A patch of helix, strand and loop, with greasy side chains lying among polar and charged ones, poses a chemical problem: how can a binder cover the hydrophobic parts without stranding a charge? Here the patch belongs to the chaperone-modulator protein CbpM from Pseudomonadota, and the binder is a nanobody. All structures are computed, and every effect on binding is a model's judgement of the interface, not a measurement.

Target sequence: MIVLDEEEITLADLTRTCRVRTEWVMELVDEGVIEPRSHAGPQWRFSATSIVRIQKAQRLQSDLGVNVPGIALALQLLDRIDNLESRLRAASVRPELHDHDDD

Starting nanobody: QVQLVETGGGLVQPGGSLRLSCAASGFTISDSVMGWARQVPGKGLEWVSYIFLKDYTLYQDSVKGRFTISRDNAKSTVYLQMNSLKPEDTAVYYCATFKVGSSNTLIVESWGQGTQVTVSS

The predicted pose of the binder on its target:
């Protein structure tokens, strides 16, 4: 089940809502952790779901002390895990798709 | 186990108000995206409002200014205050929990049983 969200949040609202520094959000953008919906103009806009991704980034930084490149790597790996798990759920009821060493 | 129970529906005249409640158990609502959707007679399911972390709220255009979503984390309850109700707001209202998928999309994790709201004119 997937619900698409078309709502946007400005950079100013994002930083205020999440209580983070603008410079830190800009680092997240530079590293590809979050992406603006538009590159045009002086006010970047983001999906409102970016709030959740920023929270994940904050927890990684506070719990593990990783820098922004480390946050980017960690989130890419978590995204890949989510993708693989979704494909396993869609493809079959069991993970025994090989018959060699599964015995 | 995650459980969502909606209450507060009923029959109301146009212009009236209702407050829906969604009692949640089995998870921490302050860490979740919560929301309301509605099943309008003769139409499909449509979203109404979301409440994100840090209480950032979103509303469908047709309800902006009339509906207010909120939550009380201590009571594990999400609310939908509905004012200036119109006949087109007649629907079964469902509370839901969401997660954000890897592509920045909201994915419904759980639904409540729904509560009927009828606005008769």

Numbering runs sequentially along each chain, not by an antibody scheme. Each mutant is built on and compared with the parent, the best design so far. At the outset, the model cannot place the nanobody reliably.

## Arginine at 106

What does L106R do in CDR3?

Result: Predicted affinity decreases. Neither the leucine nor the arginine version docks convincingly, so contacts offer no explanation.

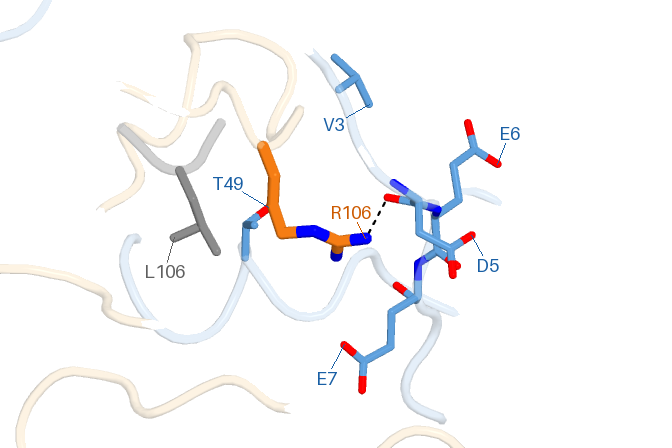
L106R near target Val3, Asp5 and Thr49, with the old side chain gray, the new one orange and target residues blue. In every panel, a dashed line is a polar contact in that particular model; the text counts only contacts that most of the models share.

## Methionine at 108

How does V108M, also in CDR3, compare?

Result: The modelled interface improves. A credible pose appears, with Met108 against the target's Ile2. The longer, flexible side chain may reach hydrophobic surface that valine cannot. This mutant becomes the parent.

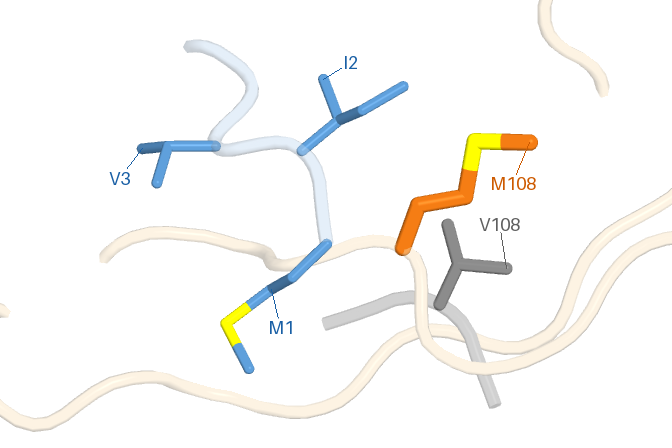
V108M beside target Met1, Ile2 and Val3.

## Phenylalanine at 56

What happens when Y56F removes a hydroxyl from CDR2?

Result: The mutant is less likely to bind, by the model. Tyr56 lies against target Ile9, Thr17 and Ile51, while the mutant has no dependable placement. Phenylalanine could make similar packing contacts, so the cause is unclear.

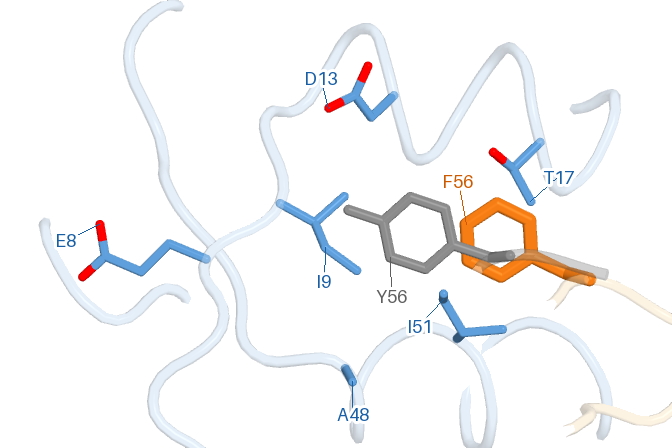
Y56F with target Ile9, Thr17 and Ile51.

## Glutamine at 54

Does K54Q, which neutralizes a CDR2 charge, matter?

Result: Predicted affinity holds steady. Glutamine touches target Thr17 as lysine does, suggesting the charge is dispensable. Elsewhere, some contacts with the target's N-terminus are traded for others, and binder Asp61 nears the like-charged target Glu7. The parent stays.

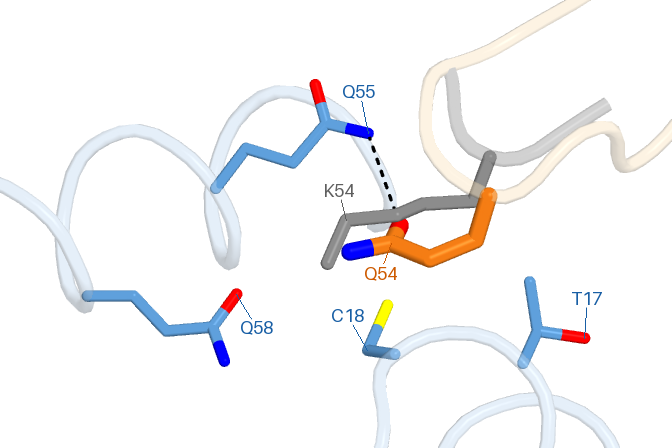
K54Q near target Thr17 and Gln55.

## Positions 54, 56 and 105

What comes of K54V+Y56F+T105R, spanning CDR2 and CDR3?

Result: The modelled interface is about as good as before. Position 54 moves from target Thr17 to Gln55, Phe56 keeps tyrosine's partners, and Arg105 retains Val3 while adding a salt bridge to Asp5. Binder Leu53 loses Val52, and Met108 loses Ile2. Phenylalanine is tolerated in this company, but the individual effects cannot be separated. The parent is kept.

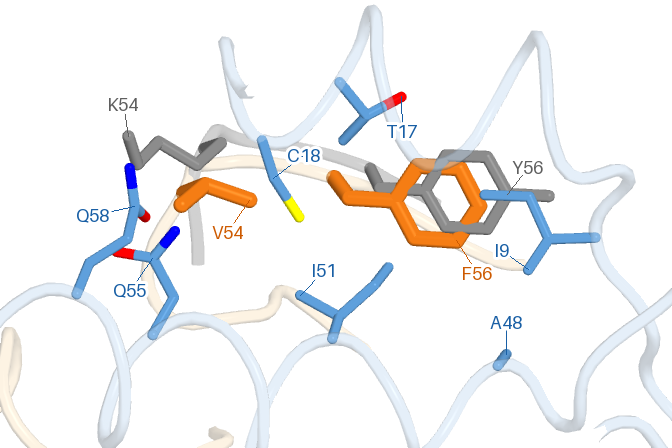
Y56F and K54V with target Ile9, Thr17, Ile51 and Gln55.

## Leucine at 107

Can the model tell isomers apart in the CDR3 mutation I107L?

Result: Predicted affinity drops. Ile107 rests on target Met1, whereas leucine leaves the pose uncertain. Isoleucine's branching near the backbone favors extended chain, which may matter here.

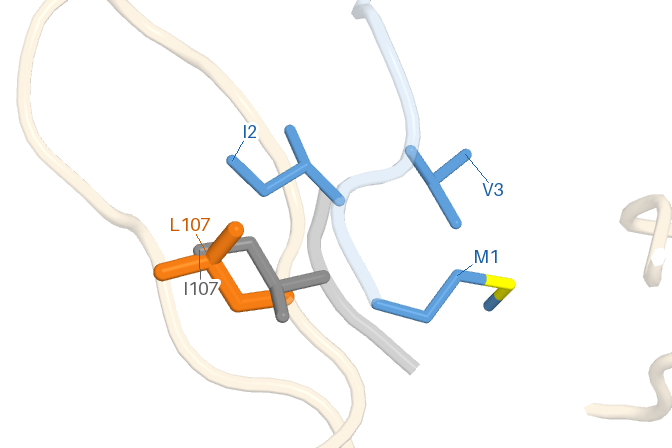
I107L beside target Met1, Ile2 and Val3.

## Asparagine at 53

How does CDR2 respond to L53N?

Result: The modelled interface deteriorates. Leu53 covers Ile51, Val52 and Gln55 on a target helix, and with asparagine no clear pose remains. A polar amide is probably a poor partner for this largely greasy spot.

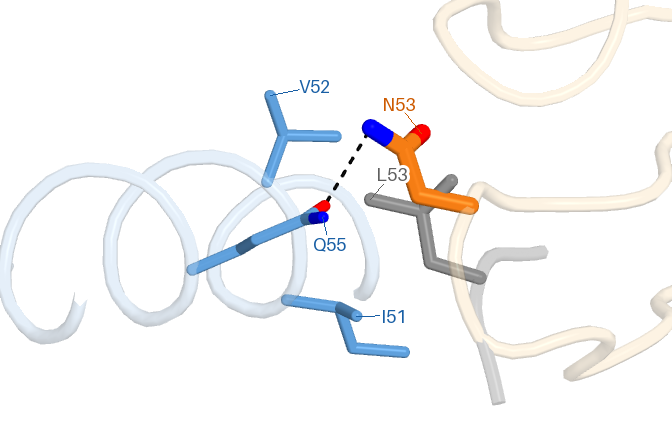
L53N facing target Ile51, Val52 and Gln55.

## Glycine at 104

What follows when N104G removes a CDR3 side chain?

Result: By the model, binding becomes less likely. Asn104 only grazes target Ser47 and Thr49, yet the mutant cannot be placed with confidence. Such light contacts hardly explain this, though glycine may loosen the loop.

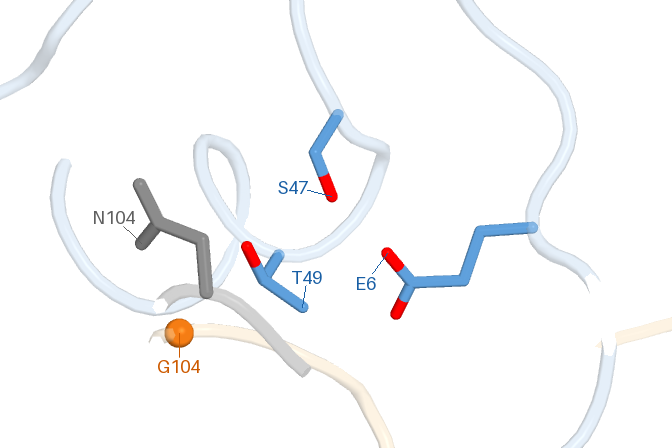
N104G near target Ser47 and Thr49.

## Glutamate at 106

What is the effect of a negative charge, with L106E?

Result: Predicted affinity falls. Leu106 sits against target Thr49, and glutamate leaves the docking unresolved. Since both charges have fared worse, this position seems to prefer a nonpolar residue.

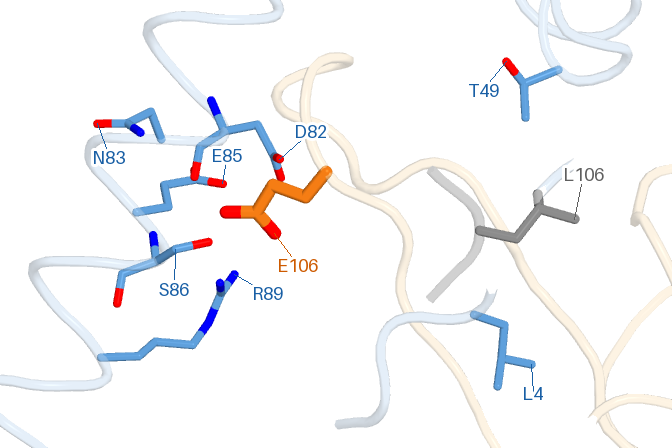
L106E laid onto the parent's pose, with target Leu4 and Thr49.

## Proline at 53

What does L53P do to CDR2?

Result: Predicted affinity increases. Proline keeps leucine's contacts with target Val52 and Gln55 but gives up Ile51, so extra packing is not the explanation. Its ring may hold the loop in a useful shape while remaining nonpolar, unlike asparagine. L53P is carried forward.

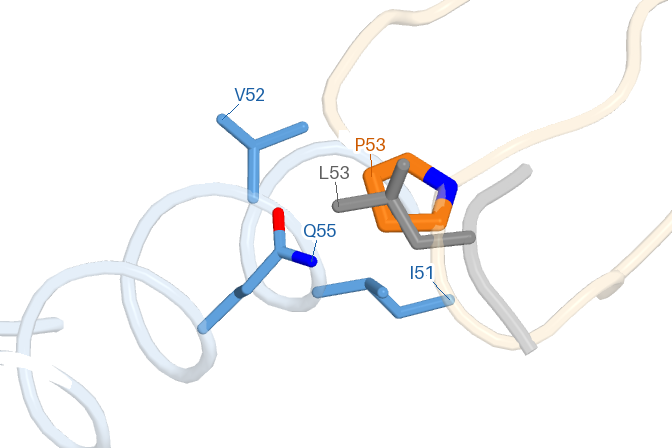
L53P facing target Ile51, Val52 and Gln55.

## Aspartate at 104

Does swapping an amide for an acid, N104D, change things?

Result: The model finds binding about equally likely. In this parent, Asn104 touches target Ser47 and hydrogen-bonds to Thr49. Aspartate keeps both, adding a hydrogen bond to Ser47 and a salt bridge to Arg37. The cost of stripping water from the charge may cancel the gain. Asparagine stays.

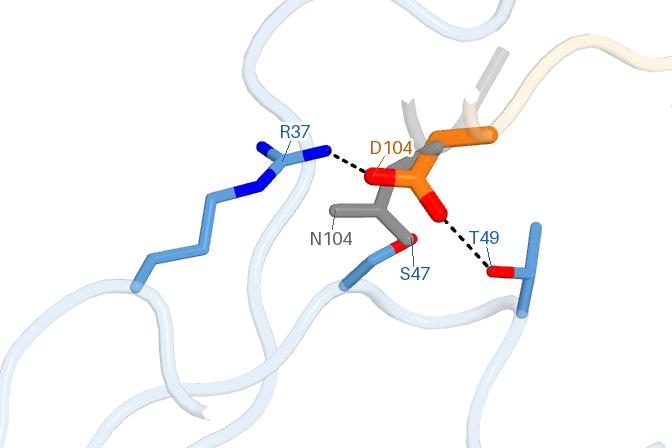
N104D with target Arg37, Ser47 and Thr49.

## Tryptophan at 105

How does T105W, a large ring in CDR3, fare?

Result: The modelled interface worsens. Tryptophan keeps threonine's contact with target Val3 and also reaches Met1. More contact need not mean a better fit, and the bulk may be awkward beside the target's strand.

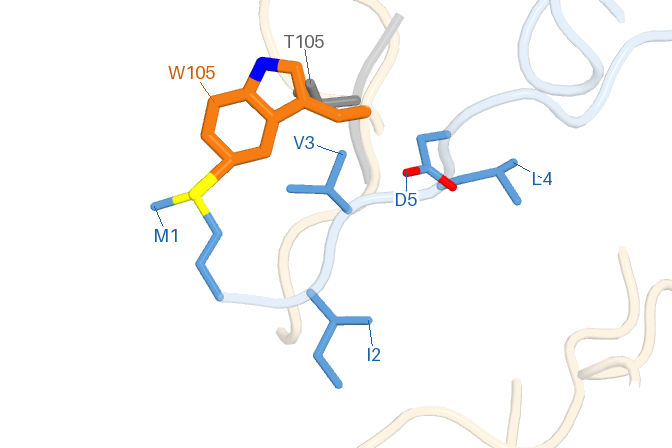
T105W along target Met1 to Asp5.

## Alanine at 105

And what of a smaller residue, with T105A?

Result: Predicted affinity is essentially unchanged. Threonine packs against target Val3, while alanine merely brushes Ile2 and Val3, so this side chain appears to contribute little. The parent keeps threonine.

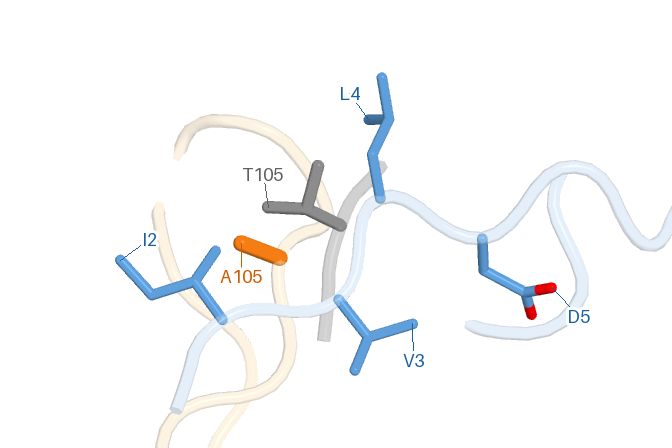
T105A along target Ile2 to Asp5.

## Tyrosine at 54

What does K54Y make of this CDR2 position?

Result: The mutant is more likely to bind, by the model. Lysine touches only target Thr17. Tyrosine spans Thr17, Cys18, Ile51 and Gln55 and hydrogen-bonds to Gln58, while neighboring Pro53 gains Ile51. A broad ring with a polar tip seems to fill space between the helices that glutamine and valine leave open. This is the new parent.

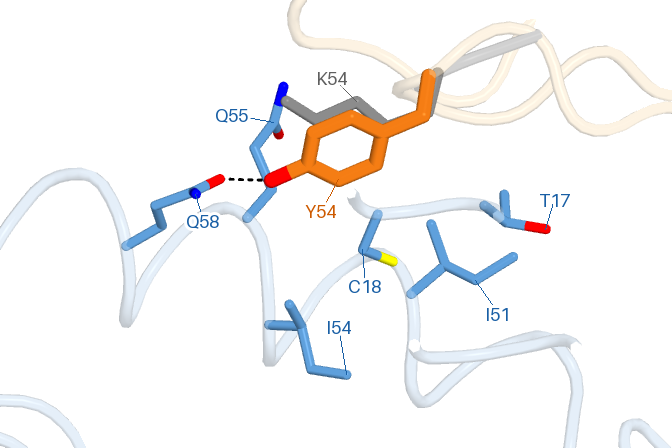
K54Y among target Thr17, Cys18, Ile51, Gln55 and Gln58.

## Aspartate at 104, with Tyr54

How does N104D behave in the current parent?

Result: Predicted affinity stays level. Here Asn104 makes a backbone hydrogen bond with target Leu4 and another hydrogen bond to Asp5. Aspartate exchanges these for the Arg37 salt bridge, contact with Ser47 and a hydrogen bond to Thr49. It looks like an even trade, and is not kept.

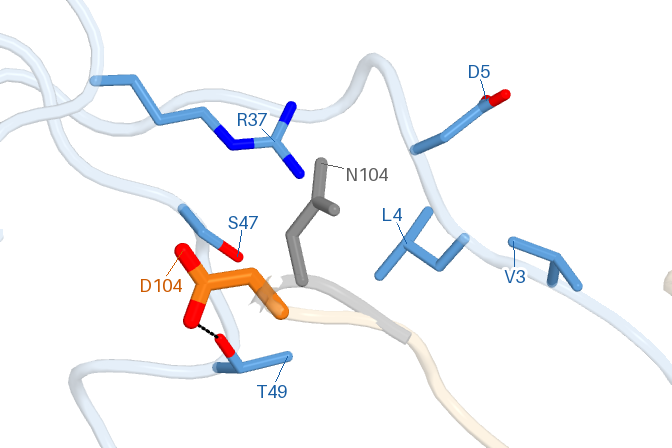
N104D with target Leu4, Asp5, Arg37, Ser47 and Thr49.

## Positions 58, 103 and 104

What happens with L58M+S103G+N104D, across CDR2 and CDR3?

Result: The modelled interface improves. Met58 keeps target Glu7 but lets go of Leu4. Gly103 loses serine's backbone hydrogen bond to Thr49 and only skims Leu4. Asp104 engages Arg37, Ser47 and Thr49, and its backbone now pairs with Asp5 instead of Leu4.

Elsewhere, binder Tyr56 gains a hydrogen bond to Glu7, Leu45 meets Met1, Trp47 moves from Ile2 to Val3, and Leu106 releases Ile2 and Leu4. The target's N-terminal strand seems to settle into a different register. N104D alone made no difference, so the gain presumably needs at least one of the other mutations. All three are carried forward.

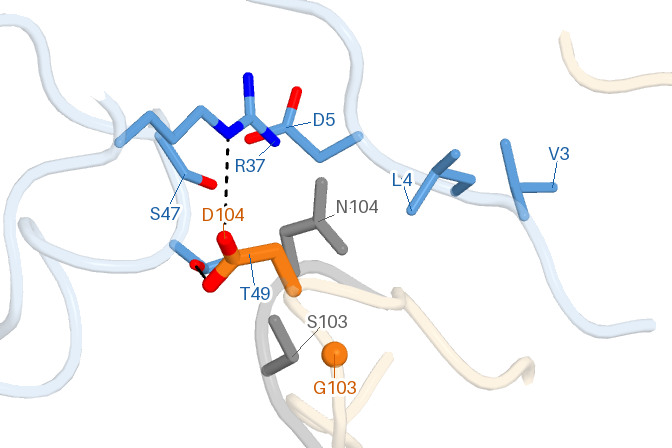
N104D and S103G with target Leu4, Asp5, Arg37 and Thr49.

## Positions 31, 50 and 52

What does D31E+Y50E+F52Y do across CDR1 and CDR2?

Result: Predicted affinity decreases. Glu31 keeps the salt bridge to target Arg59, but only packs against Gln55, where aspartate made a hydrogen bond. Tyr50's faint touch on Val3 gives way to no lasting contact, and Tyr52 covers Ala48 and Ile51 as phenylalanine does. Binder Tyr56 also loses Glu7, and Phe98 loses Met1. No single mutation can be blamed.

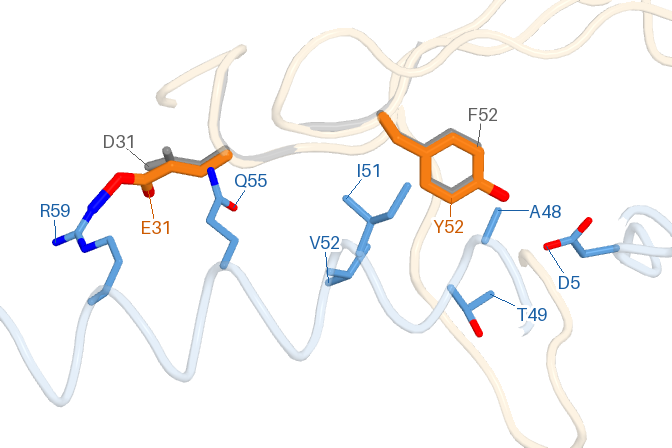
F52Y and D31E with target Ala48, Ile51, Gln55 and Arg59.

## Aspartate at 54

How does Y54D, a short acid in place of a ring, compare?

Result: Predicted affinity falls sharply. Tyrosine's packing across the helices and its hydrogen bond to target Gln58 disappear, along with any trustworthy pose. Aspartate probably covers too little surface and puts a charge near Cys18 and Ile51.

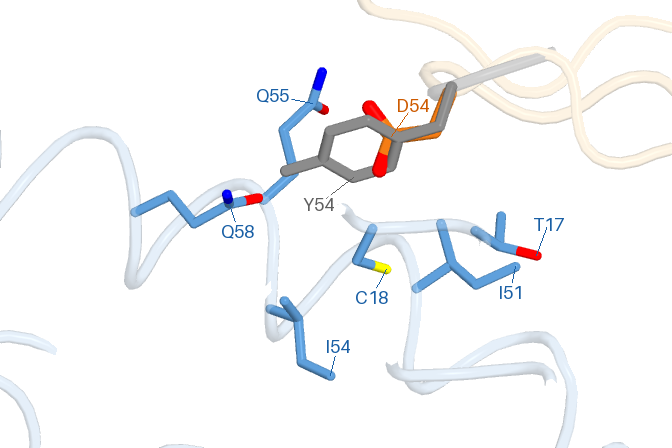
Y54D among target Thr17, Cys18, Ile51 and Gln58.

## Glutamate at 56

What does Y56E do nearby in CDR2?

Result: The modelled interface deteriorates badly. Tyr56 hydrogen-bonds to target Glu7 and packs against it, Ile9, Thr17, Ala48 and Ile51. Glutamate instead forms a salt bridge with Arg19 in a shifted pose, and binder Asp31 loses Gln55 and Arg59. The new ion pair and other fresh contacts apparently cannot replace a well-surrounded ring.

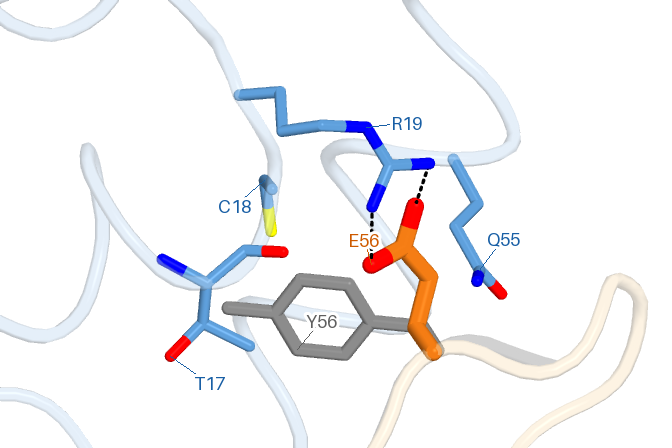
Y56E, with the old binder laid onto the new pose, near target Thr17, Cys18, Arg19 and Gln55.

## What the target wants

The best design carries L53P+K54Y+L58M+S103G+N104D+V108M. It has a confidently modelled interface and is predicted to be far more likely to bind than the start.

Final nanobody: QVQLVETGGGLVQPGGSLRLSCAASGFTISDSVMGWARQVPGKGLEWVSYIFPYDYTMYQDSVKGRFTISRDNAKSTVYLQMNSLKPEDTAVYYCATFKVGSGDTLIMESWGQGTQVTVSS

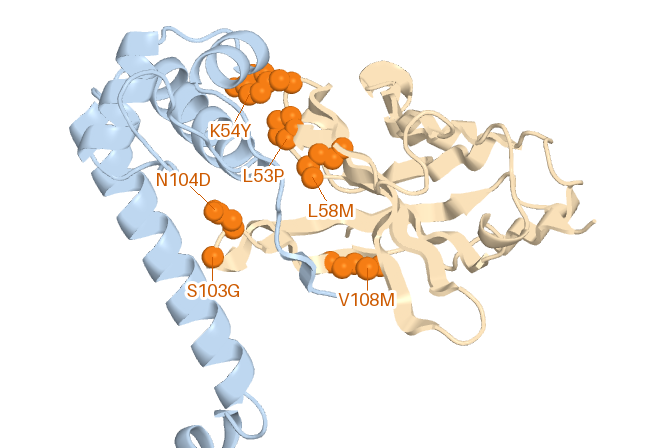
The final complex, with the target pale blue, the binder pale orange and the mutated side chains as orange spheres.

The predictions favor an aromatic, largely nonpolar CDR2 against the target's helices. Binder Phe52, Pro53, Tyr54 and Tyr56 all converge on target Ile51, and the tyrosines add hydrogen bonds to Gln58 and Glu7.

They also favor a CDR3 that runs along the target's N-terminal strand, pairing backbones at binder positions 104, 106 and 108. Leu106, Ile107 and Met108 supply hydrophobic packing, helped by framework Leu45 and Trp47. Binder Asp31 and Asp104 meet target Arg59 and Arg37, although asparagine serves about as well at 104 when compared directly.

Above all, the model disfavors acids in place of the tyrosines at 54 and 56. It also argues against asparagine at 53, glycine at 104, tryptophan at 105, charge at 106 and leucine at 107. A new salt bridge alone is no sign of higher predicted affinity here, where well-fitted rings and nonpolar side chains appear to matter more.